Redesigning a minibinder for a bacterial Ig-like domain

The starting design was a 91-residue minibinder that sat with its beta sheet against the strands and loops of its target, a bacterial Ig-like domain-containing protein from Streptomycetaceae. Every structure and binding change described here came from computation, and none was measured.

Target sequence: MPAVTQDYLGPAYATAGEAFSAVLEVSADTALTVQTLTVAVRDSAGNNQDFHGAHNVVITQAGYTLTTAAKSFNAGTYTIFGAYQEGGIWYNLPSAIMVIGSP

Starting design: DEEFEEFFAEANAKAASIDSGEEATYTLILALIDENDGVTSDQFDVTATSIAEAFAAVRDRIDDGAVRLHVSVYRKEDGEEVASVGKAKKR

Here is the predicted structure of the unmutated complex.
Amino acid sequence: MPAVTQDYLGPAYATAGEAFSAVLEVSADTALTVQTLTVAVRDSAGNNQDFHGAHNVVITQAGYTLTTAAKSFNAGTYTIFGAYQEGGIWYNLPSAIMVIGSP
Amino acid sequence: DEEFEEFFAEANAKAASIDSGEEATYTLILALIDENDGVTSDQFDVTATSIAEAFAAVRDRIDDGAVRLHVSVYRKEDGEEVASVGKAKKR
């Protein structure tokens, strides 16, 4: 199991109907190339509303920052987490709550 | 006070390693995170001969309330991410 550390995940809050980017910072003690690095989102019903990710990313001790393409959401409470694919296997980073409020 | 100068220093260093000197159009995706972990985002295109010039355009888009600044730069022709920089505000 590769050792990728989550250094930052955000946001925790955004405005419904206004597109925004998620931010994920990761690092690894030993350089690791991942096939995909993304920010996953689940709504309250468990449906996927993931951001687009980056491919063929090298993660080092210096770290890597992913700023996703912007996306908008309906108001609600979501689970947000980073995820990466290495060696053909998906790994989930720690999840957090993201609240999308009405304008 | 230049509270995001570490951001621009890293951005310029990354630009120097990948700049070709040829004119290209870049799409920049900007995320500004406030002290409550709220986000506002912006997206804009810059046609420039250097990625450093593209990063310089970010200075006019920083909200005073931002405590983190993150930018990804994509080459518009093929959509490839060419640079990504993120820094918390220096205190």
């Amino acid at each position: 199991m590769p050792a990728v550390t989550q250094d930052y995940l955000g946001p925790a809050y955004a405005t419904a109907g206004e597109a925004f980017s998620a931010v994920l910072e990761v690092s690894a003690d030993t350089a690791l190339t991942v096939q995909t690095l993304t920010v996953a989102v689940r709504d309250s019903a468990g449906n996927n509303q993931d951001f687009h990710g980056a491919h063929n990313v090298v993660i080092t001790q210096a770290g890597y920052t992913l700023t996703t393409a912007a996306k908008s959401f309906n108001a609600g409470t979501y689970t947000i987490f980073g995820a990466y694919q290495e060696g053909g296997i998906w790994y989930n980073l720690p999840s957090a709550i993201m609240v999308i409020g009405s304008p | 006070d230049e509270e995001f100068e570490e951001f621009f220093a890293e951005a310029n260093a990354k630009a120097a390693s990948i700049d070709s000197g040829e004119e290209a159009t870049y799409t920049l995706i900007l995320a500004l995170i406030d002290e409550n972990d709220g986000v506002t985002s912006d997206q804009f295109d810059v046609t420039a001969t250097s990625i450093a010039e593209a990063f310089a355009a970010v200075r006019d888009r920083i909200d005073d309330g931002a405590v983190r600044l993150h930018v990804s730069v994509y080459r518009k022709e093929d959509g490839e991410e060419v640079a990504s920089v993120g820094k918390a505000k220096k205190r």

The binder's second strand paired with the target backbone at A12 and Y13 through D37 and V39. On its third strand, R68 and H70 both engaged target E25, while S72 hydrogen-bonded to the backbone of target T67. Each trial made replacements in the best design so far, the parent sequence, and was judged against it.

The first trial, H70Y, was predicted to be harmful. The histidine had rested against target V23, E25 and T65 and hydrogen-bonded to E25. Tyrosine can also donate a hydrogen bond, but it is longer and may not have fitted these surroundings. The variant had no reliable pose.

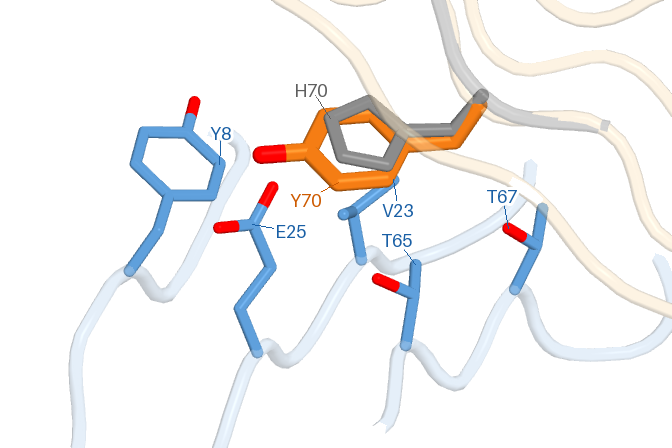
H70Y (old side chain gray, new orange) is overlaid on the parent's pose near target Y8, V23, E25, T65 and T67 (blue). In every panel, a dashed line is a polar contact in that particular model; only those that persist from model to model count as bonds in the text.

Making N36Y and G86Y together gave what was expected to be a weaker binder. Loop residue N36 had only brushed target Y13, and G86, on the fourth strand, had grazed target E25 and T65. The binding mode became uncertain, and either new ring could have crowded the interface.

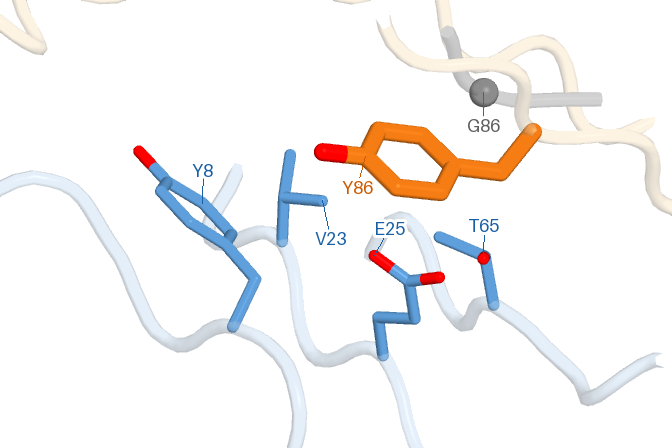
G86Y is shown with target Y8, V23, E25 and T65.

S72H, on the third strand, was predicted to be harmful. It exchanged the small serine that bonded to the backbone of target T67 for a bulkier ring, and no dependable pose emerged to show what that ring did. The starting design remained the parent sequence.

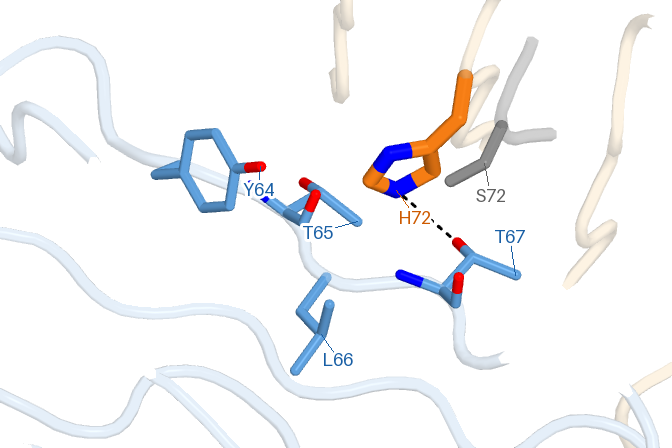
S72H is shown with target Y64, T65, L66 and T67.

The next trial combined H70Y, S72H and E81S, and the result was expected to be a stronger binder. Y70 kept the histidine's contacts, including the hydrogen bond to target E25, and also reached target Y8 and T67. H72 gave up the serine's backbone bond but lay against target Y64, L66 and T67. In the binder's loop, S81 only skimmed target Y64, to which the glutamate had hydrogen-bonded. Binder D37 also drew closer to target P11 and A12.

Two replacements that were unfavorable separately thus belonged to a favorable set. Perhaps the neighboring rings suited each other, or the shorter residue at 81 made room, but E81S was never tried alone. All three were carried forward.

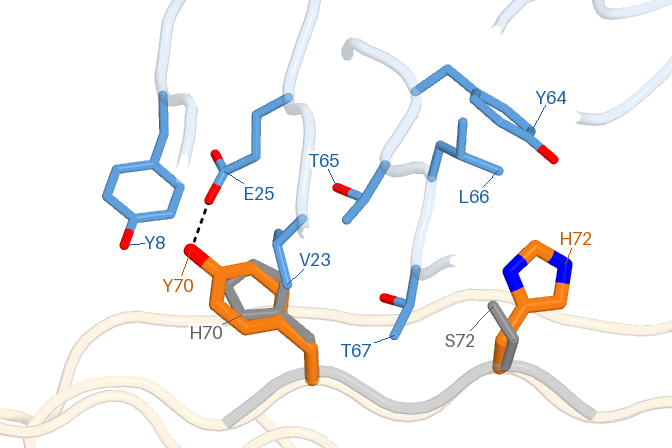
H70Y and S72H are shown with target Y8, V23, E25, Y64, T65, L66 and T67.

A31Y with S84G was predicted to be very harmful. A31, on the first strand, had lightly touched target S21, V23 and T67, and S84, on the fourth, had hydrogen-bonded to the backbone of target T65. The variant could not be placed reliably. Added bulk at 31, the missing hydroxyl at 84, or both may have been responsible.

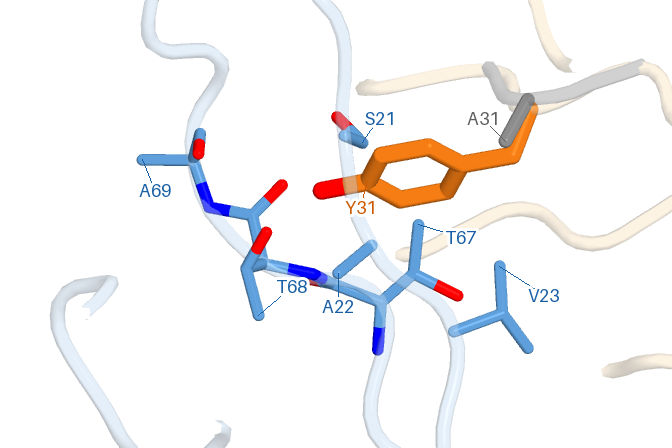
A31Y is overlaid on the parent's pose near target S21, A22, V23, T67, T68 and A69.

Y70P was expected to make a much weaker binder. The tyrosine had spanned target Y8, V23, E25, T65 and T67, and without it the pose was uncertain. Proline offers neither that reach nor a donor for E25, and its lack of a backbone NH tends to disrupt strands.

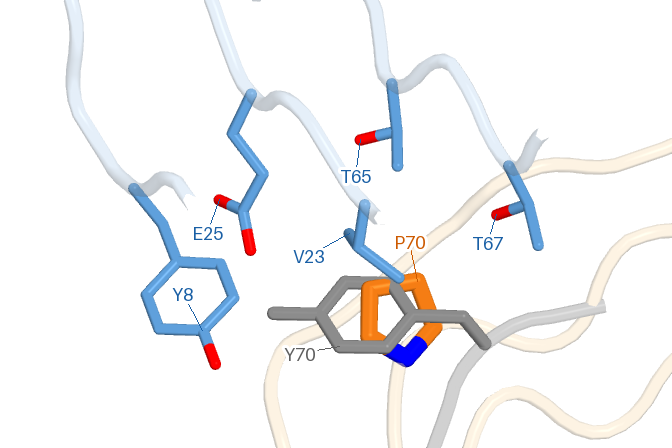
Y70P is overlaid on the parent's pose near target Y8, V23, E25, T65 and T67.

On the second strand, D37W was predicted to be strongly harmful. The aspartate had hydrogen-bonded to target Y8 and the backbone of A12, nestled against P11 and A12, and paired its own backbone with A12 and Y13. No convincing pose remained, which suggested that this site suited a compact hydrogen-bond acceptor better than a large ring.

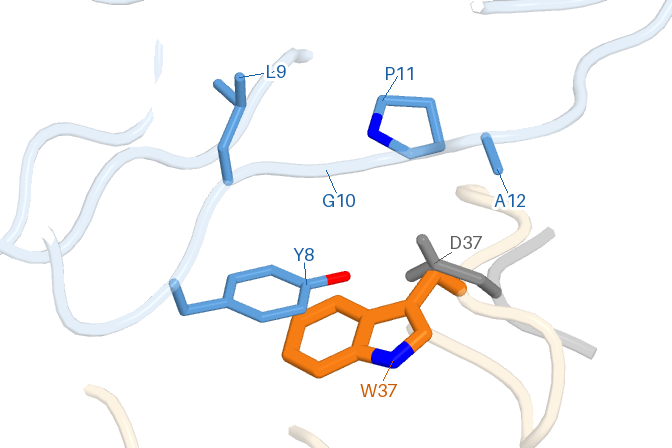
D37W is overlaid on the parent's pose near target Y8, L9, G10, P11 and A12.

The double replacement R68W and Y70W gave what was expected to be a far weaker binder. R68 had leaned on target Y8 and formed a salt bridge with E25, which Y70 also hydrogen-bonded. The tryptophans removed the charge and the hydroxyl while adding bulk. With no clear pose, their separate effects could not be told apart.

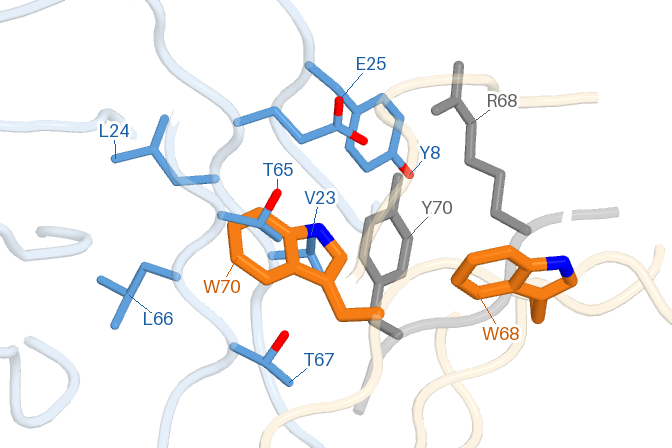
Y70W and R68W are overlaid on the parent's pose near target Y8, V23, L24, E25, T65, L66 and T67.

S41G was predicted to be very harmful. This second-strand serine had sat against target F20 and hydrogen-bonded to the backbone of S21. Glycine has no side chain for such contacts and makes strands more flexible, either of which could explain why the pose became unreliable.

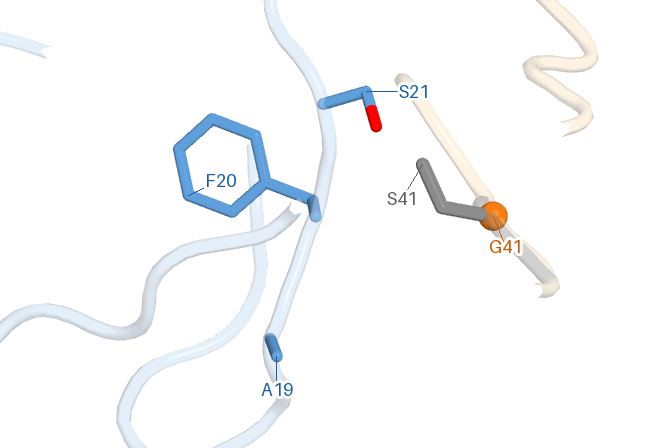
S41G is overlaid on the parent's pose near target A19, F20 and S21.

With D37S, V39R and R68Q together, the design was expected to be a much weaker binder, and its placement was uncertain. The set shortened the side chain that bonded to target Y8, put a long, charged residue where valine had met target P11 and F20, and removed the salt bridge to target E25. Any of these could have mattered.

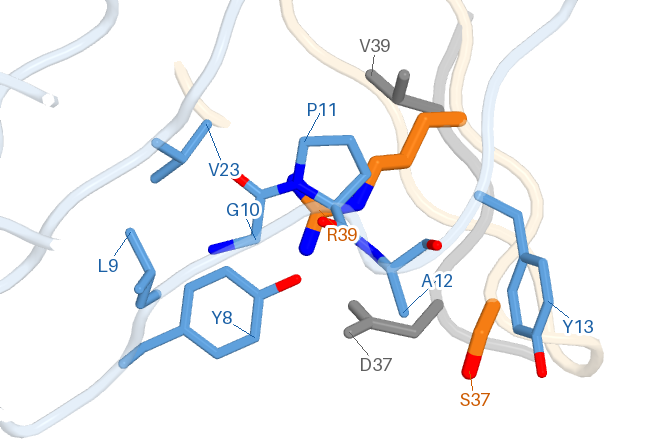
V39R and D37S are overlaid on the parent's pose near target Y8, L9, G10, P11, A12, Y13 and V23.

Pairing V39A with Y70H was predicted to be severely harmful. Alanine offered less nonpolar surface to target P11 and F20, and returning to histidine withdrew the ring that had extended to target Y8 and T67. No trustworthy pose was found. Histidine had served in the starting design, but here it had different neighbors, and its effect was not isolated.

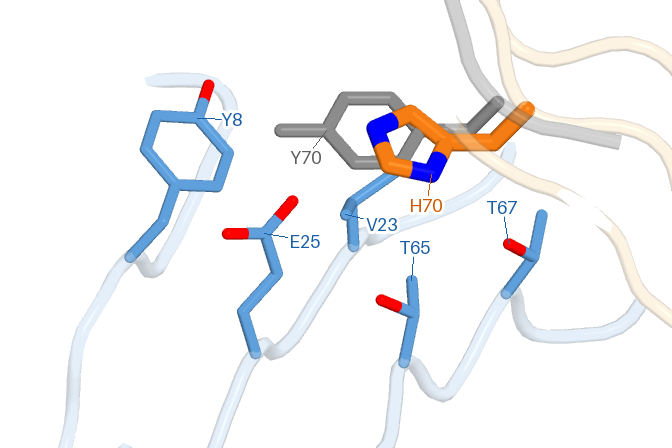
Y70H is shown with target Y8, V23, E25, T65 and T67.

D37Y was expected to yield a weaker binder, although the drop was smaller than with tryptophan. Again the pose was unresolved. Tyrosine's hydroxyl sits far from the backbone, so it probably could not reproduce the aspartate's close bonds to target Y8 and A12.

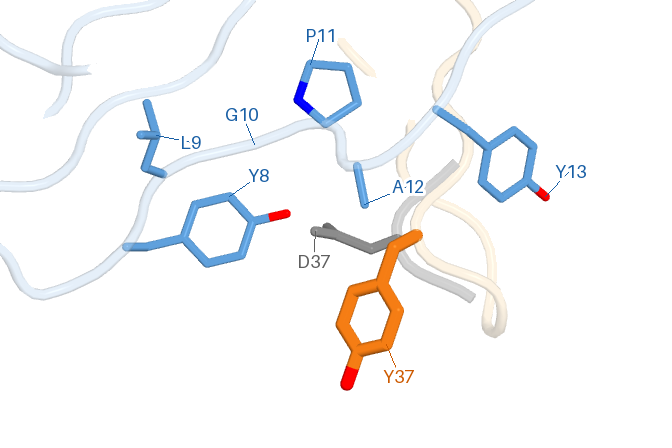
D37Y is shown with target Y8, L9, G10, P11, A12 and Y13.

I29V, on the first strand, was predicted to be very helpful. The isoleucine had pressed against target T68 and A69, whereas the valine, one carbon smaller, only brushed those residues, S21 and T67. Elsewhere, binder Q43 and Y74 gained hydrogen bonds to the target backbone at A70 and T67 respectively, while binder Y70 lost its contact with target Y8. Trimming the side chain may have let the surrounding sheet settle closer. This variant became the parent sequence.

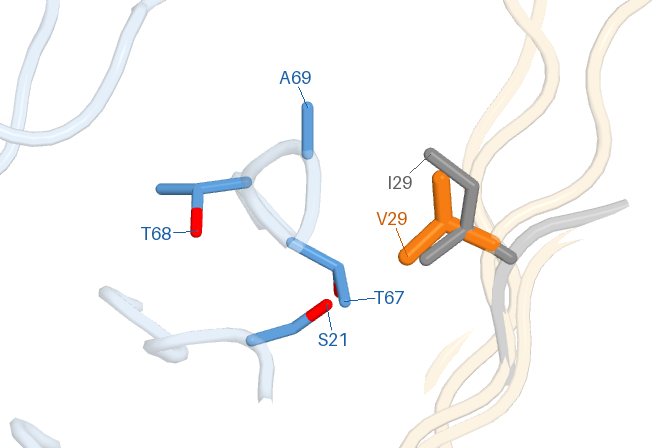
I29V is shown with target S21, T67, T68 and A69.

E3L together with L28V was expected to give a stronger binder. Neither position, in the first helix and first strand respectively, made steady contact with the target before or after. Binder Y70 regained its contact with target Y8, so an indirect adjustment of the fold was possible, but the contacts offered no direct explanation. Both replacements were kept.

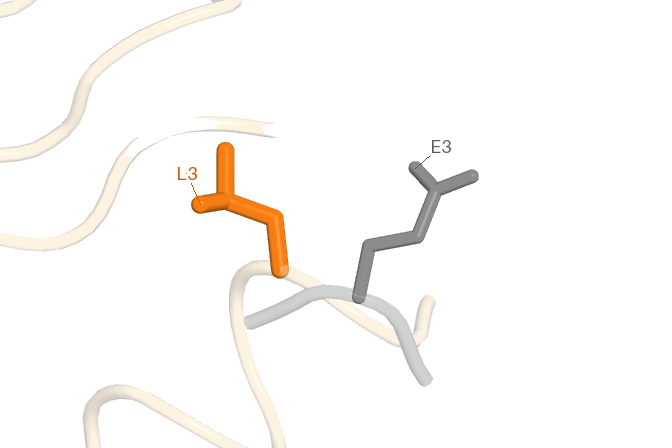
E3L is shown with no target residue near enough to draw.

E35A was predicted to be harmless, though no improvement. Neither glutamate nor alanine at this loop position touched the target consistently, so the charge seemed dispensable. The parent sequence stayed as it was.

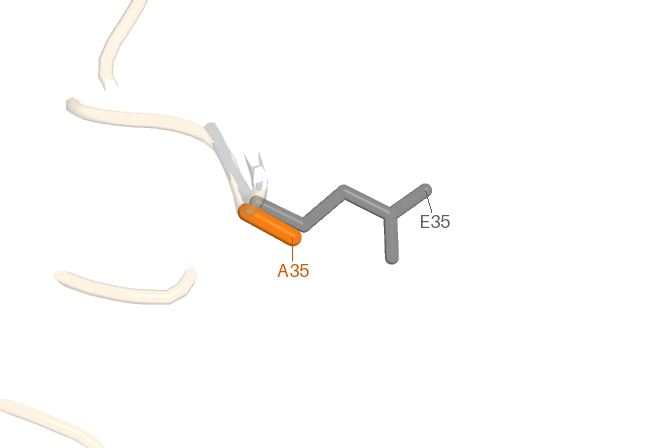
E35A is shown with no target residue in range.

V29D was expected to produce a far weaker binder. The valine had been in light contact with target S21, T67, T68 and A69, and with aspartate there was no reliable pose. That patch has no positive charge to compensate a buried carboxylate, and aspartate also favors strands less than valine or isoleucine does.

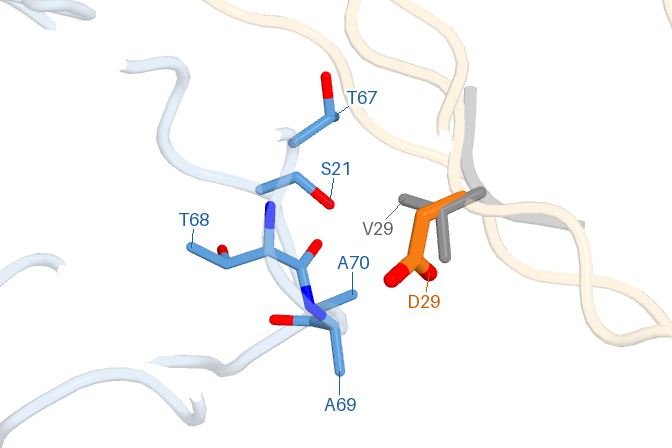
V29D is overlaid on the parent's pose near target S21, T67, T68, A69 and A70.

S84A was predicted to be highly harmful. The serine had hydrogen-bonded to the backbone of target T65, while the alanine merely grazed that residue. Since the two differ only by a hydroxyl, the lost bond was the likely cause. The earlier variant containing S84G had lacked that hydroxyl too.

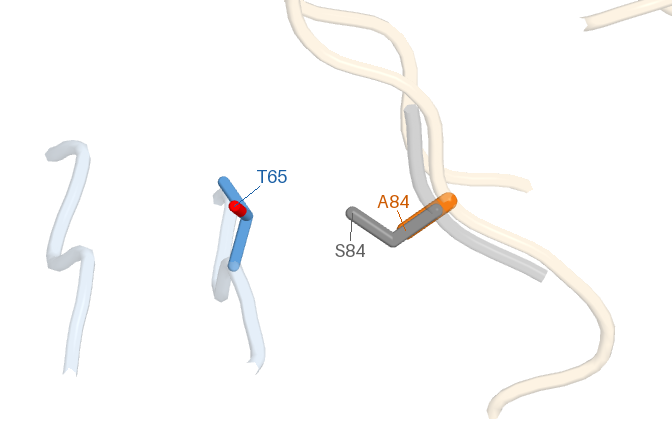
S84A is shown with target T65.

D34S, on the first strand, was predicted to be harmless, leaving binding about the same. Neither side chain had lasting contact with the target, and the replacement was not kept.

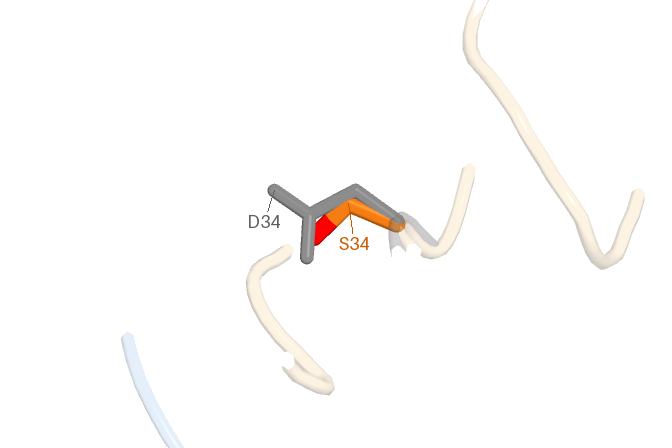
D34S is shown with no target residue close enough to draw.

The best design overall carried E3L, L28V, I29V, H70Y, S72H and E81S. It was expected to be a much stronger binder than the starting design, and its interface was modelled with confidence.

Final design: DELFEEFFAEANAKAASIDSGEEATYTVVLALIDENDGVTSDQFDVTATSIAEAFAAVRDRIDDGAVRLYVHVYRKEDGESVASVGKAKKR

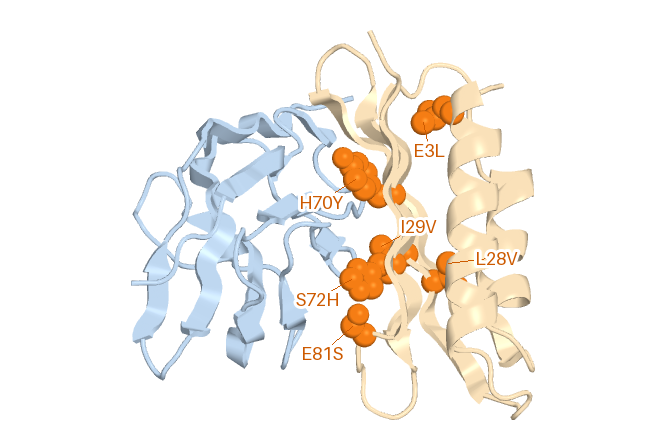
The final complex is shown with the target pale blue, the binder pale orange and the changed side chains as orange spheres.

For this target, the predictions favored a sheet that paired with the backbone at A12 and Y13 and presented compact side chains along that edge. On the binder, that meant aspartate at 37 for target Y8 and A12, nonpolar valine at 39 for target P11, A14 and F20, and serine at 41 for target F20 and S21. The best design met target E25 with a positive charge from R68 and a hydrogen bond from Y70, whose ring covered target V23, T65 and T67. That tyrosine was favored only in the company of H72 and S81, both of which contacted target Y64.

The predictions also favored polar groups that could bond to the target's backbone: binder S84 for T65, H72 and Y74 for T67, and Q43 for A70. Position 29 did best with a small, branched, nonpolar residue. The changes to avoid were a negative charge at 29, large rings at 37, glycine at 41, proline at 70 and loss of the hydroxyl at 84. Added bulk at 31, 36, 68 or 86 was suspect too, though it was only tried alongside other replacements.